# A minibinder against the transposase of an IS642-like element

The binder covered a surface formed by helices and a connecting loop on its target, the transposase of an IS642-like element from Bacillales. That surface mixed nonpolar side chains with small polar ones and several arginines, and two helices of the 64-residue minibinder lay against it. All structures and binding effects described here were computed, not measured.

Target sequence: MKRLKITNDHGWTPRTLRKEERKIKNISLRQRVIAVRLVMEGYLGKDVASMLNLCRQSVAFYVSLFNEGGLDLLLDRKYPPGREPFLTPEQQQELKQTILTHTPAELGWDIASSWNTRILQSYIREHYGVDMSREGIRKLLHRM

Starting binder: HEEIDENGMTKAQRQKRDENILAQRVIIGLLKEAIKKSKSKKQEERMKRLLKLYQRNLAEALAQ

Backbone model:
């Protein structure tokens, strides 16, 4: 089983992260920073999840966000916890236009004459590099 | 043997049908809204053709 670790601290330390935690009023966002700090301090991901009443996948996701883009990415509200990888607003608009103007068959993507969640999942993975769950795709469709 | 229902469908087949119906209903709504707001006659006609296609596919899926 692979251990979670901070691979790029982006100039943050546990001390400076703790200082930022005190400034954050939103409980969910504060927990994200706490989870990253605890991993930085050497706690195991499962222990961090237990301490914060988060699932292990959420802790892993927060660590991956922090490794990629520091606190700025970690605190970005368009990245909800856990299982919902994202399209940018620009990618969402582009996808919406594709759905509204083309069938999968017209793009040569699939033989189907209409989009569904399975075809969208495959399309998004290939064109945007994002693996969304079927549940995530349902939510995406409803908010478009 | 997998379980089948009175329509001869497995649980997986029913899930696929339900997911298709969901997507078709949502996309029909999006198409209707986009047609209403469209400022391009060419684009409006394209979206109307897609709308009819989705409505037909939805009717076929519901008949299963």
């Amino acid at each position: 089983m692979k251990r979670l670790k901070i691979t790029n601290d982006h100039g943050w330390t546990p001390r400076t992260l703790r200082k930022e935690e005190r400034k954050i009023k939103n409980i969910s966002l504060r927990q994200r920073v706490i989870a990253v700090r605890l991993v930085m301090e050497g706690y195991l991901g499962k222990d961090v999840a237990s301490m914060l009443n988060l699932c292990r996948q959420s802790v892993a996701f927060y660590v991956s966000l922090f490794n990629e883009g520091g606190l700025d990415l970690l605190l970005d509200r368009k990245y909800p916890p856990g299982r919902e990888p994202f399209l940018t607003p620009e990618q969402q608009q582009e996808l919406k236009q594709t759905i509204l103007t083309h069938t999968p068959a017209e793009l040569g993507w699939d033989i189907a004459s209409s989009w569904n969640t399975r075809i969208l999942q495959s399309y998004i993975r290939e064109h945007y590099g994002v693996d969304m769950s079927r549940e995530g795709i349902r939510k995406l469709l409803h908010r478009m | 043997h997998e379980e089948i229902d009175e329509n001869g469908m497995t649980k997986a087949q029913r899930q696929k049908r339900d997911e298709n119906i969901l997507a078709q209903r949502v996309i029909i709504g999006l198409l209707k809204e986009a047609i209403k707001k469209s400022k391009s006659k060419k684009q409006e006609e394209r979206m109307k053709r897609l709308l009819k296609l989705y409505q037909r596919n939805l009717a076929e899926a519901l008949a299963q």

Each variant was compared with the parent, meaning the best design up to that point. Swaps were always in the binder, and every residue numbered 96 or higher belongs to the target.

## Helix 1 against target I99 and L100

The first variant carried I27N/L31F. In the starting design, binder I27 rested on target I99, and L31 on L100. The predicted effect on binding was unfavorable. The variant could not be placed reliably on the target. A polar amide beside I99 or a bulky ring beside L100 may have spoiled the nonpolar fit, but the effects could not be separated.

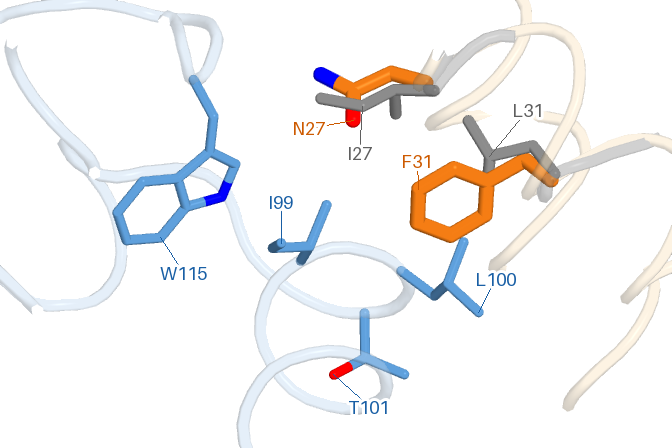
I27N/L31F laid onto the parent's pose near target I99, L100, T101 and W115, with old side chains in gray, new ones in orange and target residues in blue. Throughout, dashed lines are the polar contacts of just the one model drawn; only those that persist from model to model count as bonds in the text.

Next came I27A/R46I, replacing the isoleucine on target I99 and a helix 2 arginine that lay against T101. Relative to the parent, predicted affinity was lowered. Again no dependable binding geometry emerged. Both variants lacking I27 had lost ground, consistent with a need for nonpolar bulk there, although each included a second swap.

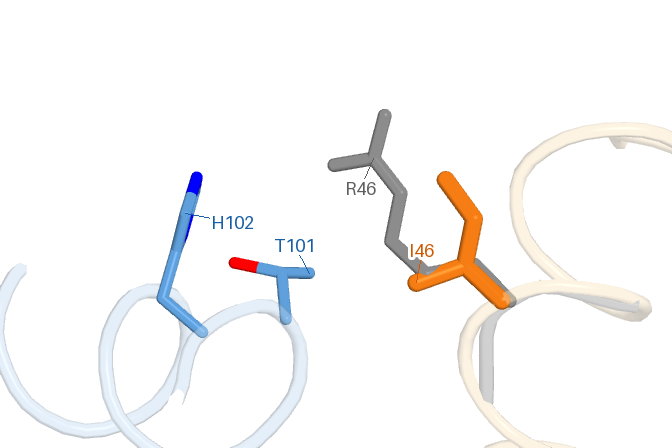
R46I laid onto the parent's pose, beside target T101 and H102.

L31K changed only the leucine that sat on target L100. In the calculations it underperformed the parent. Its placement was too uncertain to read contacts from, but pressing a charged amine into a nonpolar patch would probably cost it water without supplying a partner.

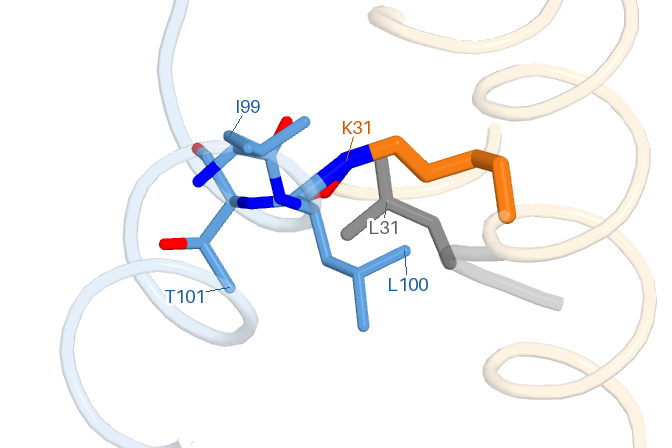
L31K with target I99, L100 and T101.

## Helix 1 along target R134 to H142

E19D shortened a binder glutamate that hydrogen-bonded to target T117 and lay against R134 in a salt bridge. As a result of this swap, predicted affinity was gained, and the variant became the parent. D19 stayed against T117 and R134 and formed salt bridges with both R134 and R138. Elsewhere, binder L22 gained contact with L141 and H142, and A34 with L100, while the N20 and A23 contacts with N116 and the N57 hydrogen bond to S113 disappeared. The shorter acid likely suited the arginine pair better and let the helix settle differently.

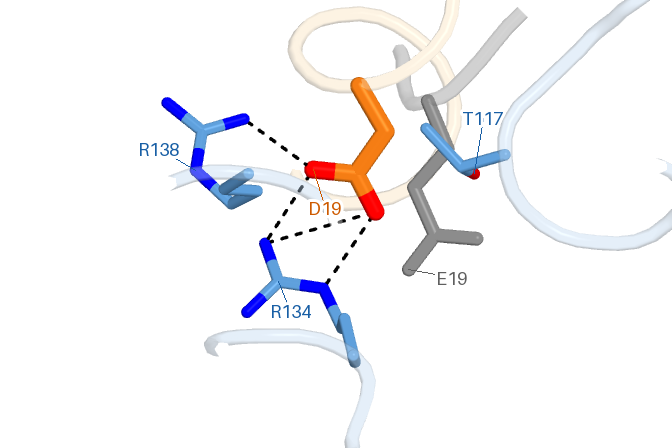
E19D with target T117, R134 and R138.

V26I/L31I altered the valine on target L141 and the leucine on L100. With these swaps, the modelled association seemed to deteriorate. I26 reached L141 and H142, I31 still met L100, and binder I27 and L50 picked up W115 and L100, respectively. However, L22 lost L141 and H142, and Q15 left R134. The larger residue at 26 may simply have displaced its neighbor, though the changed branching at 31 could also have mattered.

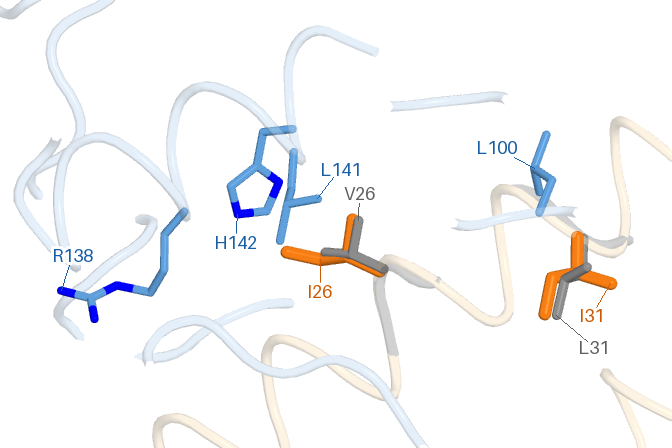
V26I/L31I near target L100, R138, L141 and H142, with the parent binder laid onto the new pose.

## Target L100 to E106 and the region around T117

Q24Y/L50F replaced a glutamine that grazed target S114 and W115 and a leucine that only brushed L100 and T103. The computed effect was favorable, and both swaps were carried forward. F50 lay against L100, T101 and T103, whereas Y24 made only glancing contact with W115 and N116. Fuller coverage by the phenyl ring was a plausible explanation, but neither swap was tested alone.

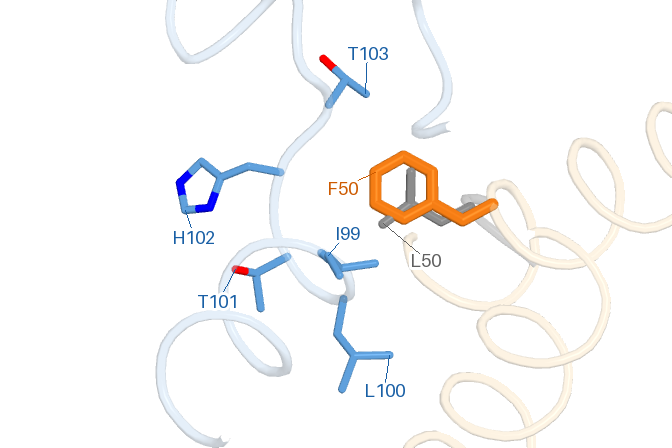
L50F with target I99, L100, T101, H102 and T103.

D19H removed the aspartate that paired with target R134 and R138 and made a backbone hydrogen bond with T117. Predicted affinity fell below the parent's. Histidine still touched these residues but formed no salt bridges. Binder N20 gained a hydrogen bond to T117, while Q15 left R134 and K16 came near that like charge. Filling the space apparently could not substitute for a negative charge.

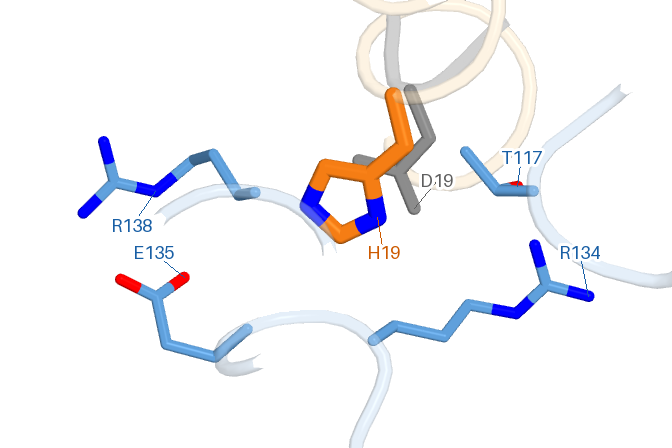
D19H with target T117, R134, E135 and R138.

In Q15E/Y54W, the outgoing glutamine had leaned on target R134, and the tyrosine had rested on S114 while hydrogen-bonding to the W115 backbone. This variant was predicted to underperform the parent by a wide margin. No trustworthy complex was obtained. Tryptophan is larger than tyrosine and lacks its hydroxyl, so it may have fitted the loop poorly, but a contribution from Q15E remained possible.

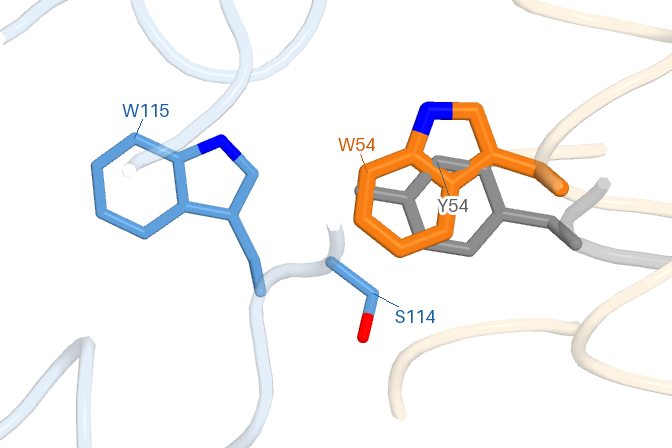
Y54W beside target S114 and W115.

D19E/R46E lengthened the acid paired with target R134 and R138 and reversed the charge of R46, which in this parent bonded to the T101 backbone and formed a salt bridge with E106. Much predicted affinity was lost as a result. E19 kept its bridge to R134 but not to R138, and E46 sat near the negative E106. Binder F50 gained H102, but Q15 and A34 lost their contacts. Glutamate had already ranked below aspartate at 19, and repulsion at 46 probably added to the cost.

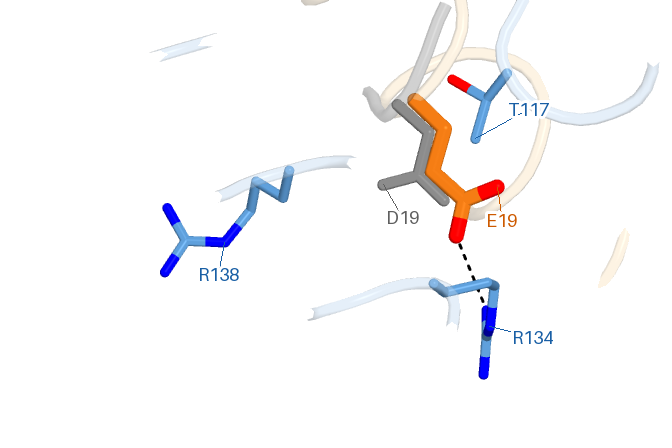
D19E with target T117, R134 and R138.

R46Q/F50Y replaced the same arginine with a neutral amide and added a hydroxyl to the ring lying on target L100, T101 and T103. With this pair, the computed association seemed to hold, and the parent was retained. Q46 scarcely reached T101 and E106, but Y50 kept the ring contacts, added H102, and hydrogen-bonded to the T101 backbone and E106. The tyrosine may have compensated by taking over the arginine's partners.

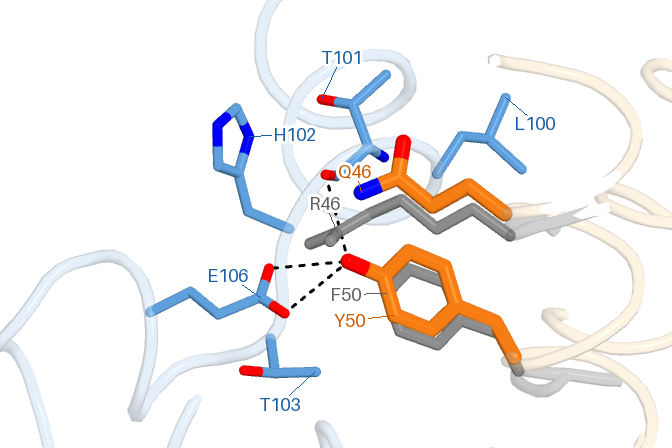
R46Q/F50Y with target L100, T101, H102, T103 and E106.

## The target loop from S114 to N116

N20H/Y54N changed an asparagine at the fringe of target N116 and T117, along with the tyrosine that engaged S114 and the W115 backbone. The prediction was strongly unfavorable. The binder's position was left unresolved. Asparagine at 54 was perhaps too short to reach the loop as tyrosine had, although the histidine's share was unknown.

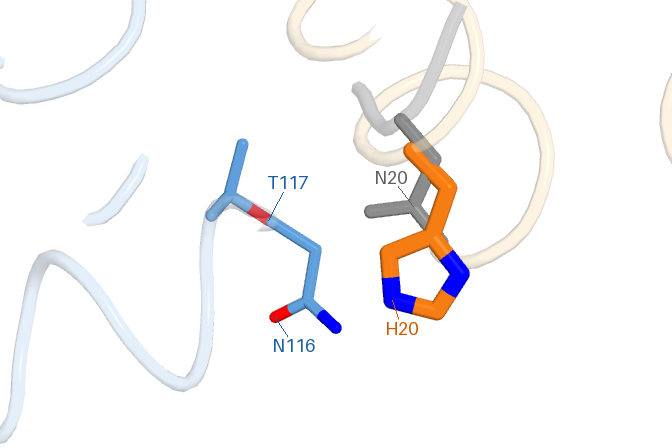
N20H beside target N116 and T117.

Y54K exchanged that tyrosine on target S114 and W115 with no accompanying swap. Relative to the parent, expected affinity dropped sharply. Yet K54 touched S114 and W115, hydrogen-bonded to S114 and preserved the bond to the W115 backbone, and binder N20, A23 and F50 also gained contacts. The contacts therefore did not explain the loss. A rigid aromatic ring may offer a fit that a flexible, charged chain cannot.

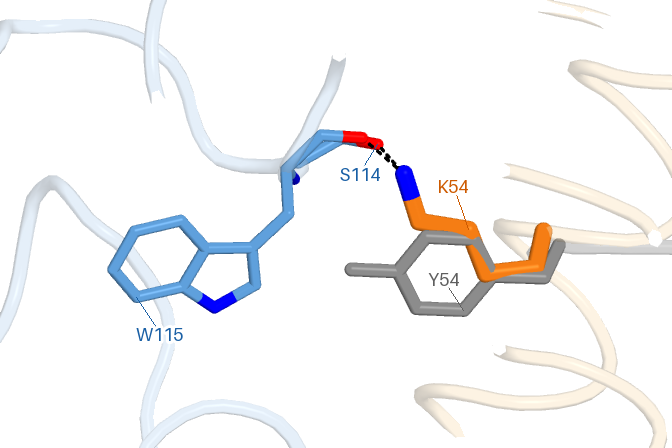
Y54K beside target S114 and W115.

Y24F took the hydroxyl from a tyrosine that skimmed target W115 and N116. The variant matched the parent in predicted binding and was not adopted. F24 settled against N116, and the even result suggested that the hydroxyl contributed little.

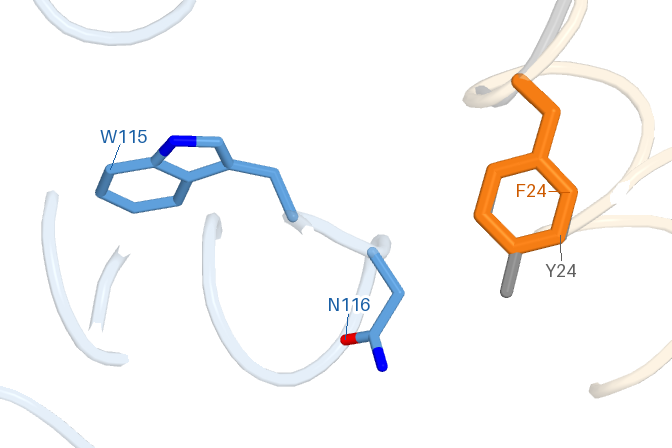
Y24F beside target W115 and N116.

N20Y/R46D replaced the asparagine bordering target N116 and T117 and the arginine linked to T101 and E106. The swaps led to a loss of computed affinity. Y20 lay on N116 and D19 drew against R138, but D46 had no lasting partner and A34 left L100. As with R46E, an acid could not maintain the salt bridge to E106, a likely cost that was not separable from the effect of N20Y.

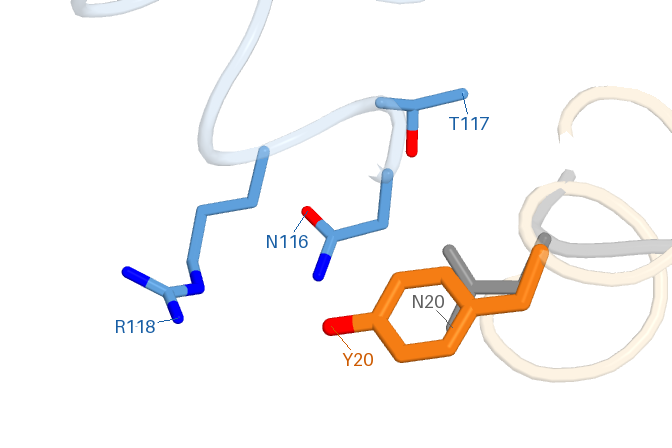
N20Y with target N116, T117 and R118.

Y24E/Y54H exchanged the tyrosine loosely adjoining target W115 and N116 and the one held against S114 and the W115 backbone. With these changes, association appeared to weaken in the model. E24 hardly met W115. H54 contacted S114 and W115 without the backbone hydrogen bond, and D19 no longer rested on T117. The missing bond may have mattered, though Y54K had shown that keeping it was not sufficient, and Y24E may also have contributed.

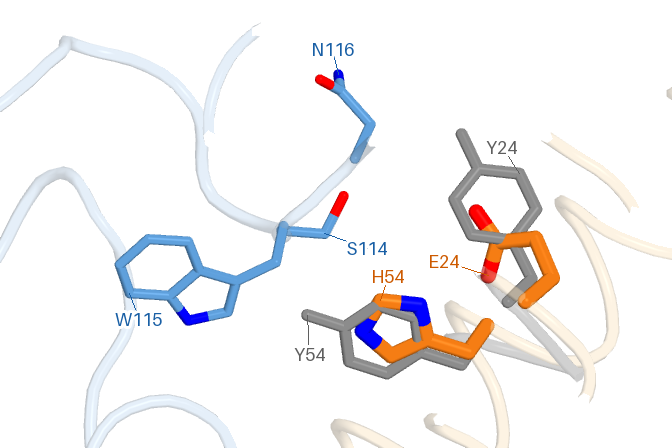
Y24E/Y54H with target S114, W115 and N116.

## Target R118 and the surface between I99 and L141

K16E/A23F altered a lysine with no persistent target contact in the parent and an alanine that only just reached target T117 and L141. The predicted effect was strongly favorable, and this variant became the parent. E16 formed a salt bridge with R118, and F23 nestled among I99, W115, N116, T117, L120 and L141. Binder D19, N20 and Y54 added contacts with R138, T117 and W115, respectively, while Q15 and A34 lost theirs. The ring seemed to fill a largely nonpolar hollow and the acid to complement a positive charge, so either or both could have driven the gain.

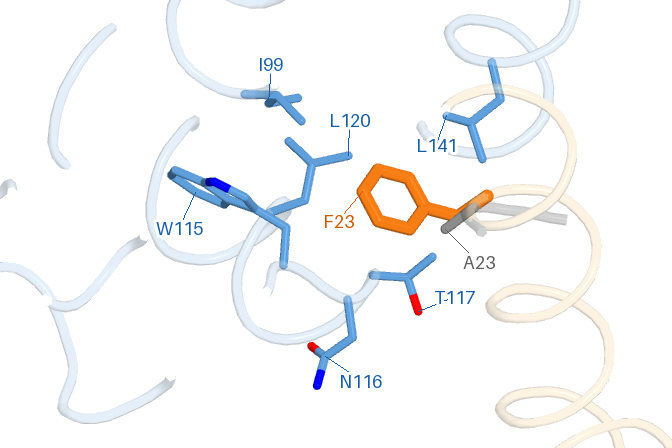
A23F with target I99, W115, N116, T117, L120 and L141.

F23I/M47W replaced the ring in that hollow and a methionine at the edge of target L100. Against the new parent, predicted affinity was greatly lowered. I23 kept N116, L120 and L141 but missed I99, W115 and T117. W47 hydrogen-bonded to the L100 backbone, while F50 came away from L100 and T101 and Y54 lay less closely on W115. An underfilled hollow and crowding by the tryptophan were both plausible causes.

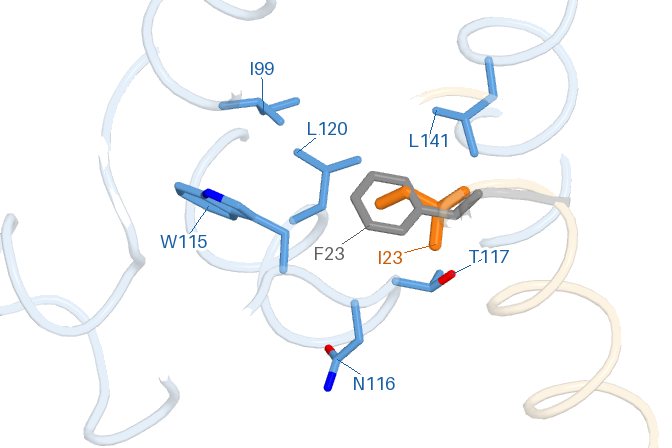
F23I with target I99, W115, N116, T117, L120 and L141.

M47Y changed only the methionine that brushed target L100. Its computed standing was about level with the parent, which was kept. Y47 made fuller contact with L100, but extra packing at this position apparently brought little net benefit.

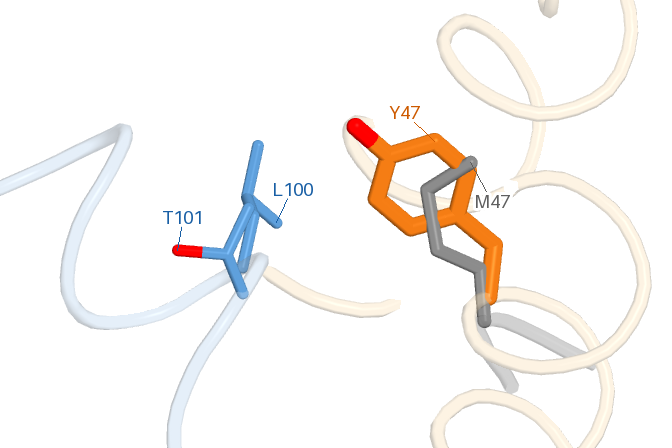
M47Y beside target L100 and T101.

## The whole interface

The best design overall was the K16E/A23F variant, which also carried E19D, Q24Y and L50F. It was predicted to bind far better than the start, and its interface was modelled with confidence.

Final binder: HEEIDENGMTKAQRQERDDNILFYRVIIGLLKEAIKKSKSKKQEERMKRFLKLYQRNLAEALAQ

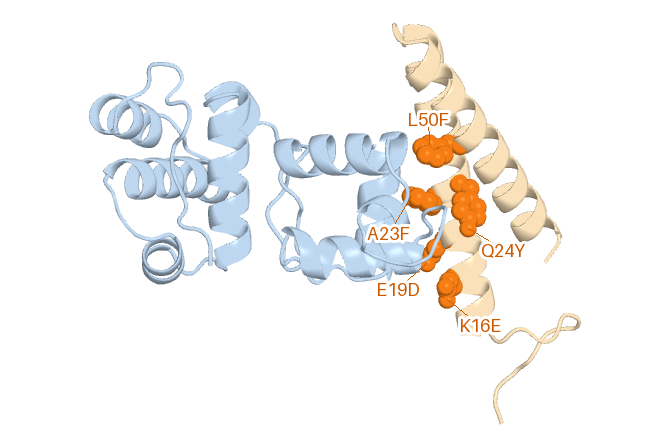
The final complex, with the target in pale blue, the binder in pale orange and side chains that differ from the start as orange spheres.

On binder helix 1, the predictions favored acids facing the target's arginines and nonpolar side chains along its hydrophobic surface. The clearest preference was for aspartate over glutamate or histidine at 19, opposite R134 and R138. Glutamate at 16, opposite R118, and phenylalanine at 23, among I99, W115, L120 and L141, were supported as a pair. L22, V26, I27 and L31 completed the nonpolar face, and position 24 accepted tyrosine or phenylalanine.

On helix 2, they favored tyrosine at 54 against target S114 and W115, an aromatic ring at 50 over L100 to T103, and a partner for E106, supplied by R46 or apparently by Y50. Position 47 tolerated methionine or tyrosine. The predictions argued against lysine at 31 or 54. Less directly, because the swaps came in pairs, they also argued against other replacements of Y54, an acid at 46, a small or polar residue at 27, and a smaller side chain in place of F23.